Interviewer: The target is bacterial 5-carboxymethyl-2-hydroxymuconate isomerase, with this sequence: MPHLVIEYSANLVGFDPQTTLNHANQMLDAVGLFQEIDIKSRALACPVFQVGLADSGRGFMHARLALMPGRTPQQKSDVSQGLLHVLRQALPVLPQLHVQLSVELYELDASCYAKESMLGGEPMGN

The starting minibinder is: MSPDERVEMARDEDFMRFLVGFLRRNADDNGLNREQADQKALRVGKKFVGRDTAERAFAKVLAE

Predicted structure:
């Protein structure tokens, strides 16, 4: 772990989700709090979405990061701010669109998290 | 320089300022001294905005 999900409104013309995930993983790796290989990210376009009560002219990009407890408030703030900068850098210029960017962190219960690594169909250890 | 280019340069400088500050705050956790943390911020910045942009913005941020 960690696990990153970026959900975004499908009206972000020119947004490149694969590059954004690459940059997000680089930011998370640079933080120094995670093993590089454990950083797993995905991006989900939302073709059906609503921002407030407006009929049009709005969009969003929201990152949710699941991580284990044990980080300080400053470390978590740095992680959320770093990811927010990734989203900001990824956002195309869309002059007719008010886009909101957000990041949330979610701490998991270690007793409820299960993981296994597989290589060639076989489990692997350290 | 156009107004759009000025905005883009300011955004790149703000981004590099964040990276430098971020890595300095986390230098001990990364086993880095200040110079090493700054060098890592530059390497990360190059991957985001490209070599020339990152070097220019980094130099400006360090001069502050």
């Amino acid at each position: 772990m960690p696990h990153l999900v970026i959900e975004y409104s499908a009206n972000l013309v020119g947004f490149d989700p694969q590059t954004t995930l690459n940059h997000a993983n680089q930011m998370l790796d640079a933080v120094g709090l995670f093993q590089e290989i454990d950083i797993k990210s995905r991006a989900l376009a939302c073709p059906v979405f609503q921002v407030g009560l407006a009929d049009s002219g709005r969009g969003f990009m929201h990152a949710r990061l699941a991580l284990m407890p044990g980080r300080t408030p400053q470390q978590k703030s740095d992680v959320s701010q770093g990811l927010l900068h990734v989203l900001r850098q990824a956002l195309p210029v869309l002059p007719q669109l008010h886009v909101q960017l957000s990041v949330e962190l979610y701490e998991l219960d270690a007793s409820c998290y299960a993981k296994e690594s597989m290589l060639g169909g076989e489990p692997m250890g350290n | 320089m156009s107004p759009d280019e000025r905005v883009e340069m300011a955004r790149d400088e703000d981004f590099m300022r964040f990276l430098v500050g971020f890595l300095r705050r986390n230098a001990d956790d990364n086993g880095l001294n200040r110079e090493q943390a700054d060098q890592k911020a530059l390497r990360v910045g190059k991957k985001f905005v490209g070599r020339d942009t990152a070097e220019r913005a980094f130099a400006k941020v360090l001069a502050e």

Designer: Every structure and outcome here is a computed view of the interface, not a laboratory measurement.

Interviewer: Does leucine in place of the binder's Phe18 raise predicted binding?

Designer: It doesn't; it lowers it. Phe18, on the first helix, rests against the target's Met27, Gln81, Gly82 and His85. With leucine, the binder cannot be placed reliably. Presumably the smaller side chain fails to cover the surface that the ring spans.

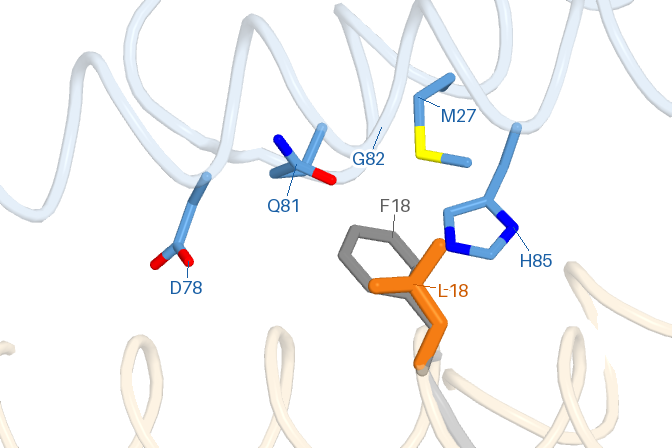
Leucine (orange) in place of Phe18 (gray), overlaid on the parent's pose, with target Met27, Gln81, Gly82 and His85 in blue. The close-ups each come from a single predicted structure, whose polar contacts are dashed; the text counts only contacts that most of the models share.

Interviewer: How is affinity affected by lysine in place of the binder's Phe22, tryptophan in place of Arg25 and valine in place of Lys40?

Designer: Predicted affinity falls sharply. In the parent sequence, Phe22 meets target Val31 and Asp78, Arg25 forms a salt bridge with that aspartate, and Lys40 touches target Ala30. The variant has no dependable pose. Putting charge beside a valine and removing a salt bridge could both hurt, but the mutations cannot be judged separately.

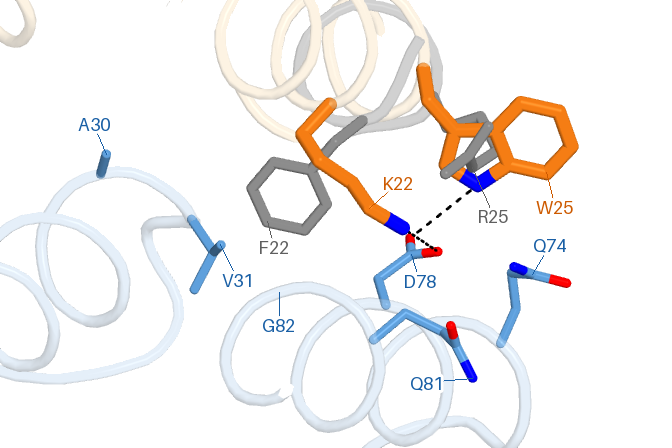
Lysine in place of Phe22 and tryptophan in place of Arg25, near target Val31 and Asp78.

Interviewer: Is a variant with just methionine in place of Phe22 predicted to bind more strongly?

Designer: Yes, it appears to bind far more strongly, and it becomes the parent sequence. Met22 keeps the contacts with target Val31 and Asp78 and adds Ala30. Elsewhere, binder Phe18 reaches target Asp78 and binder Val44 reaches target Ala30, although binder Asn26 loses its hydrogen bond to that aspartate. A flexible, nonpolar chain may let the helices settle better than a rigid ring does.

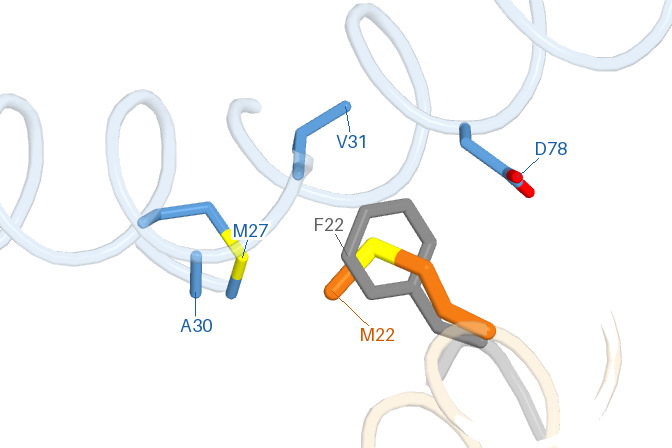
Methionine in place of Phe22, with target Met27, Ala30, Val31 and Asp78.

Interviewer: How would you sort leucine in place of Met22: stronger binder, weaker binder or no change?

Designer: Weaker binder, by prediction, so methionine stays. Leucine still touches target Val31 and Asp78 but misses Ala30. Both side chains are nonpolar, which suggests that shape matters, with branched leucine fitting less well.

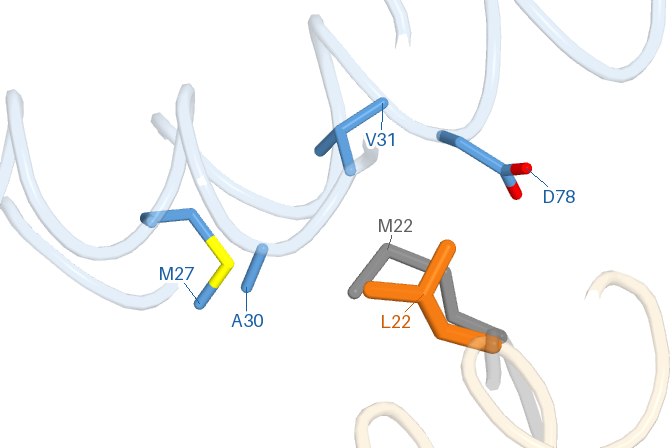
Leucine in place of Met22, with target Met27, Ala30, Val31 and Asp78.

Interviewer: Would isoleucine in place of Phe48 make the binder weaker than the parent sequence, or stronger?

Designer: Much stronger, the prediction says, and the mutation is carried forward. Phe48, on the second helix, lies against target His23, Gln26, Met27 and Val86. Isoleucine keeps all but Val86, while target Gln89 gains a hydrogen bond from binder Asp12 and a contact with binder Val49. Removing the bulky ring may allow a closer fit nearby.

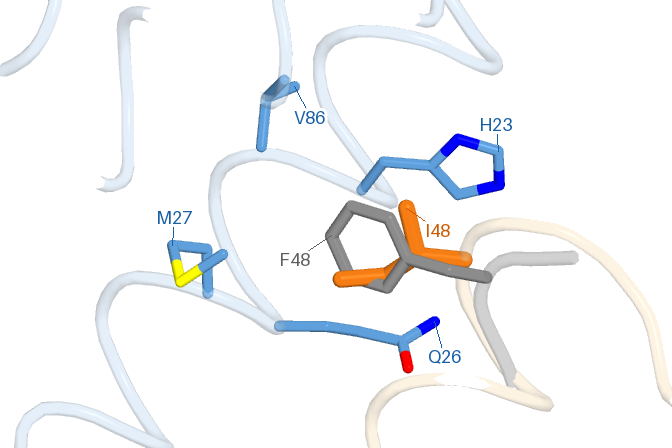
Isoleucine in place of Phe48, with target His23, Gln26, Met27 and Val86.

Interviewer: Could histidine in place of Asp12, leucine in place of Asp14 and glutamine in place of Met22 give the binder a tighter hold?

Designer: No, the modelled hold is far looser. His12 only grazes target Gln89, losing the hydrogen bond, and Leu14 gives up a faint contact with target His85. Gln22 keeps target Val31 but loses Ala30 and Asp78. Binder Phe15, Phe18 and Leu19 also lose contacts, though Leu23 gains one with target Ala30. Polar glutamine may unsettle this largely nonpolar patch, but its effect isn't isolated.

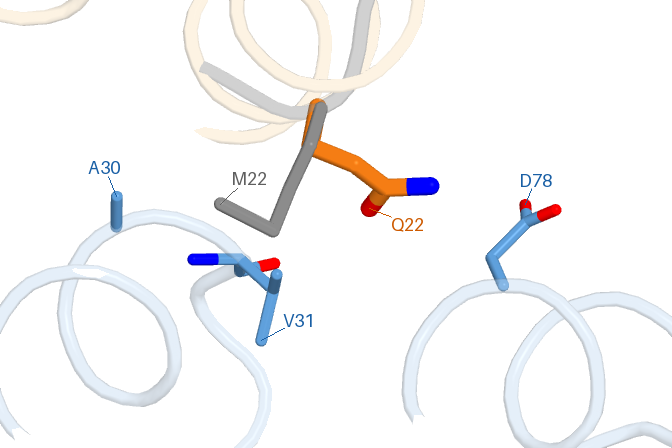
Glutamine in place of Met22, with the parent overlaid on the new pose, near target Ala30, Val31 and Asp78.

Interviewer: Say whether phenylalanine in place of the binder's Asn30 raises binding.

Designer: It doesn't; predicted binding is flat, so asparagine stays. Asn30 has no lasting contact, whereas the ring reaches target Gly32. Meanwhile, binder Met22 loses target Ala30, and binder Asn26 switches its hydrogen bond from the target's Val31 backbone to Asp78. The gains and losses may cancel.

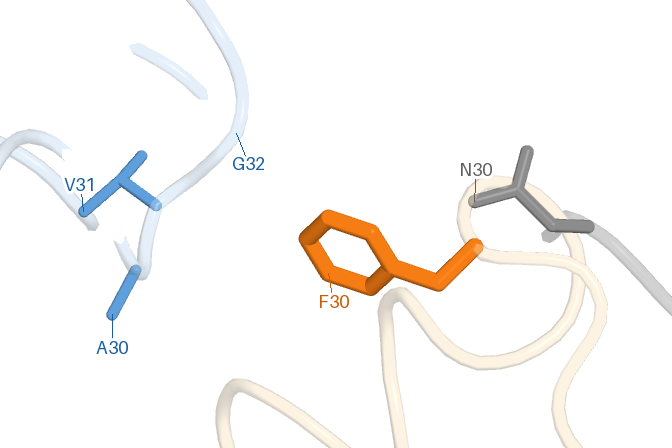
Phenylalanine in place of Asn30, with the parent overlaid on the new pose, near target Ala30, Val31 and Gly32.

Interviewer: What does glycine in place of the binder's Val44 do to affinity?

Designer: Computed affinity decreases. Val44 sits against target Ala30 from the second helix, and glycine has no side chain to maintain that contact. Glycine also tends to destabilize helices, which may add to the cost.

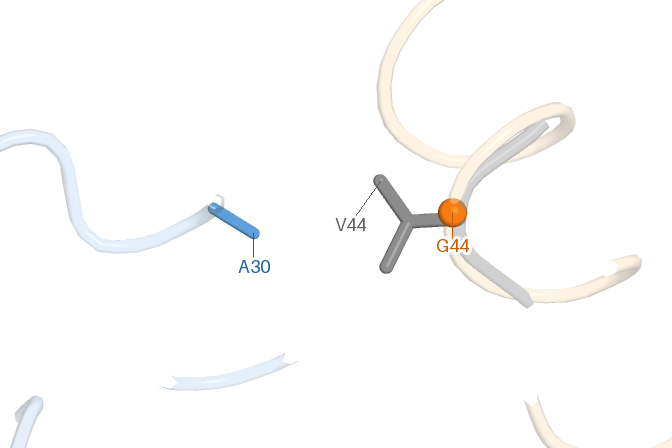
Glycine in place of Val44, beside target Ala30.

Interviewer: With methionine in place of Val7, is the binder predicted to bind more strongly?

Designer: No, it appears comparable, and valine remains. Val7, early in the first helix, only brushes target Arg88, and methionine finds no consistent partner. Binder Asn26 loses its hydrogen bond to the backbone of target Val31, apparently at little cost.

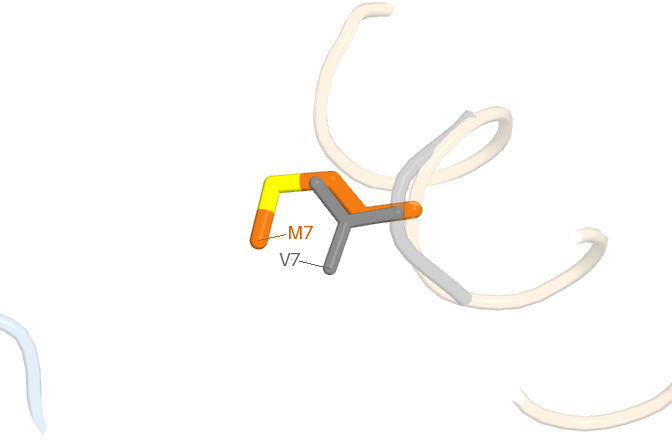
Methionine in place of Val7, with no target residue near enough to show.

Interviewer: Take tyrosine in place of Glu8, alanine in place of Asp12 and phenylalanine in place of Leu23. Stronger binder, weaker binder or no change?

Designer: A stronger binder is predicted, and this becomes the parent sequence. Glu8 hardly reaches Val93, in a target loop. Tyr8 rests on that valine and hydrogen bonds to its backbone, while its own backbone bonds to target Gln89. Ala12 also bonds to Gln89 through its backbone, and Phe23 settles on target Ala30, which leucine only skimmed.

Binder Asp4 and Val7 now meet target Val93 too, and binder Arg11 bonds to the backbone of target Arg88. In exchange, binder Phe15, Met22 and Asn26 lose their respective contacts with target Gln89, Ala30 and Val31. Engaging the loop plausibly helps, but no single mutation can take the credit.

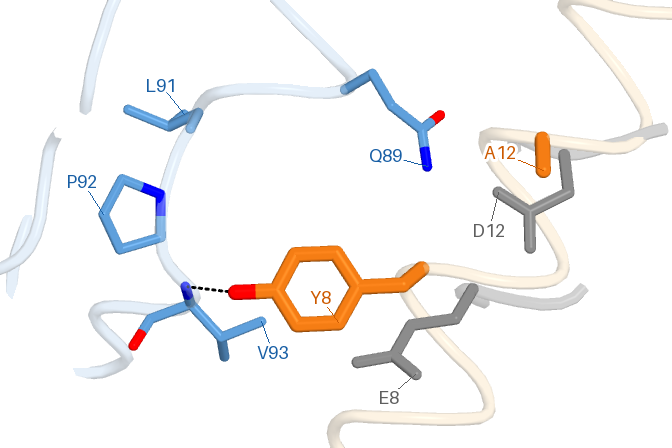
Tyrosine in place of Glu8 and alanine in place of Asp12, with target Gln89, Leu91, Pro92 and Val93.

Interviewer: Would methionine in place of Ile48 make the binder weaker or stronger?

Designer: Probably neither; the predictions are roughly equal, and isoleucine is kept. Both contact target His23, Gln26 and Met27, with a backbone hydrogen bond to that histidine. The earlier gain therefore seems to reflect exchanging a ring for an aliphatic chain more than isoleucine's particular shape.

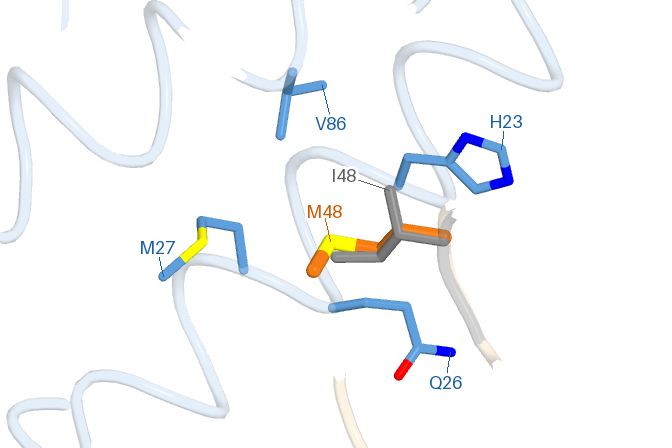
Methionine in place of Ile48, with target His23, Gln26, Met27 and Val86.

Interviewer: Could leucine in place of Phe15 tighten the binder's hold?

Designer: No, the expected hold stays similar, so Phe15 remains. Leucine keeps target Met27 and His85 but loses Val86, and binder Met22 slips off target Met27. A smaller nonpolar side chain seems sufficient here, unlike at position 18.

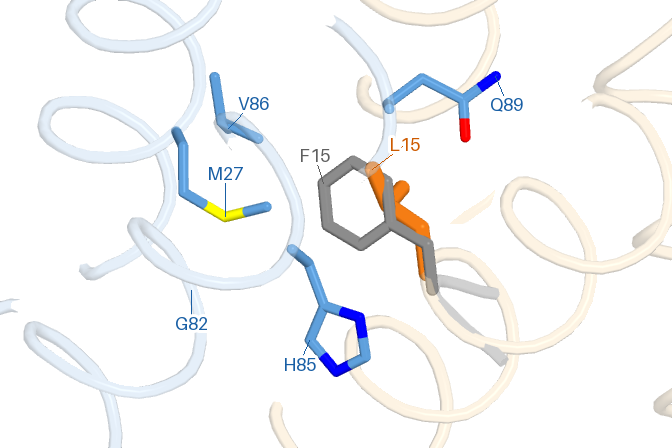
Leucine in place of Phe15, near target Met27, His85 and Val86.

Interviewer: Does binding rise with glutamate in place of the binder's Val7, glutamine in place of Met22 and serine in place of Arg25?

Designer: It doesn't; it is predicted to fall. Glu7 still touches target Val93, but Gln22 loses target Met27 and Val31, keeping only Asp78. Short Ser25 loses both the salt bridge to target Asp78 and the contact with Gln74. The losses at 22 and 25 are the likelier causes, though their shares are unknown.

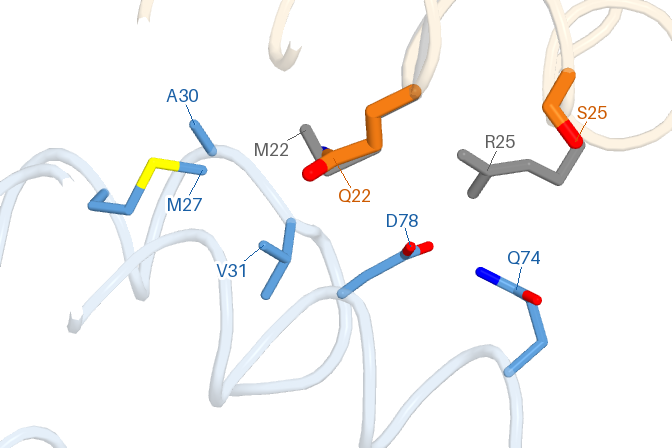
Glutamine in place of Met22 and serine in place of Arg25, near target Met27, Val31, Gln74 and Asp78.

Interviewer: Evaluate the effect on affinity of arginine in place of the binder's Asp14.

Designer: There is no discernible effect on predicted affinity, and aspartate stays. Asp14 forms a salt bridge with target Arg88, whereas Arg14 lies against it, bringing positive charges together. That would ordinarily be unfavorable, so the contacts don't readily explain the result.

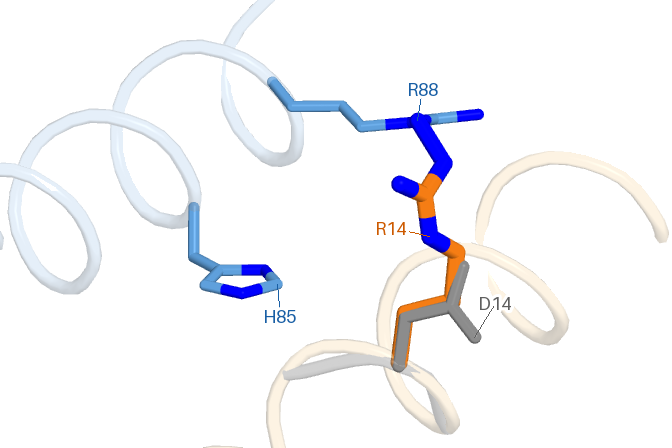
Arginine in place of Asp14, with target His85 and Arg88.

Interviewer: Is the variant with histidine in place of Lys47 predicted to bind more strongly?

Designer: No, it looks comparable, leaving the parent sequence unchanged. Either residue leans on target Gln26 from the binder's second helix, so that contact seems not to require lysine's length or charge.

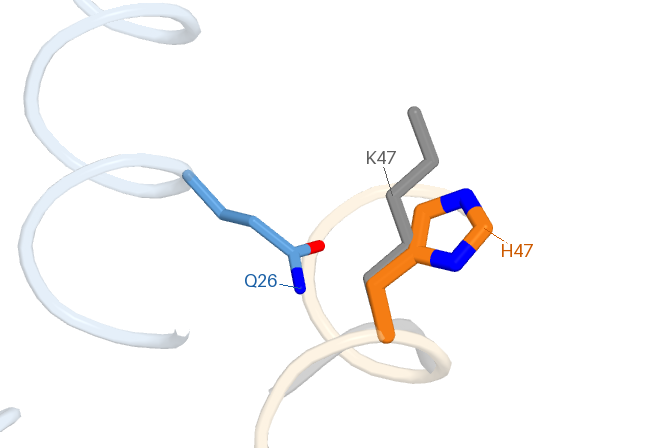
Histidine in place of Lys47, beside target Gln26.

Interviewer: And where does arginine in place of Lys47 belong: stronger, weaker or no change?

Designer: No change is predicted, so lysine stays. Arginine keeps the contact with target Gln26 and adds a hydrogen bond to it. Such a bond may gain little if it merely replaces bonds to water.

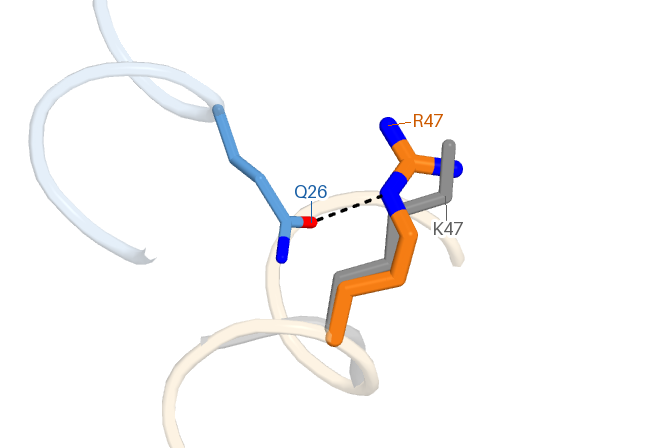
Arginine in place of Lys47, beside target Gln26.

Interviewer: Would asparagine in place of Asp14 leave the binder weaker than the parent sequence, or stronger?

Designer: Probably neither; modelled binding is about equal, and the mutation isn't kept. Neutral Asn14 loses the salt bridge to target Arg88 and only grazes His85. Binder Arg11 also no longer holds its positive charge near target Arg88, which might compensate. Together with the arginine variant at 14, this suggests the bridge is dispensable.

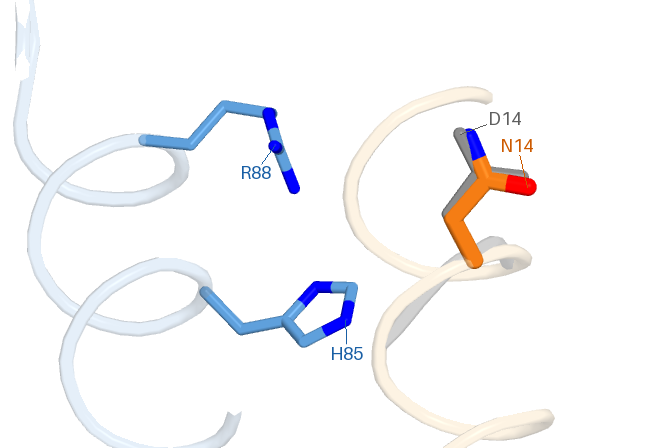
Asparagine in place of Asp14, with target His85 and Arg88.

Interviewer: Which design ranks best overall?

Designer: The one with tyrosine in place of Glu8, alanine in place of Asp12, methionine in place of Phe22, phenylalanine in place of Leu23 and isoleucine in place of Phe48. It ranks far above the start, with a confidently predicted interface.

Its sequence is: MSPDERVYMARAEDFMRFLVGMFRRNADDNGLNREQADQKALRVGKKIVGRDTAERAFAKVLAE

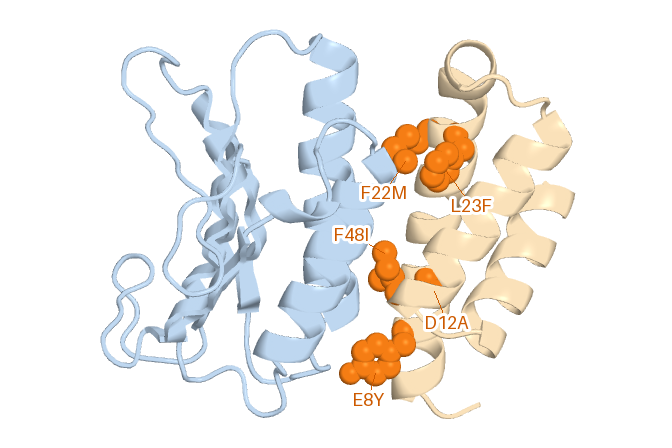
The whole final complex, with the target pale blue, the binder pale orange and side chains that differ from the start as orange spheres.

Interviewer: What does this target want from a binder?

Designer: The predictions favor a nonpolar face over the target's helices, around Met27, Ala30, Val31, Gly82 and His85. On the binder, that means phenylalanine over leucine at 18, flexible methionine at 22, valine over glycine at 44, and an aliphatic side chain, isoleucine or methionine, at 48. They also favor Tyr8, Ala12 and Phe23 as a set, with the tyrosine reaching the target's Val93 loop.

Binder Arg25, paired with target Asp78, looks worth keeping, although it changes only alongside other mutations. The same caution applies to avoiding lysine or glutamine at 22. The evidence is more direct against leucine at 22 and phenylalanine at 22 or 48. Binder positions 7, 14, 15, 30 and 47 tolerate the single mutations tried, and an extra contact or hydrogen bond there need not improve predicted binding.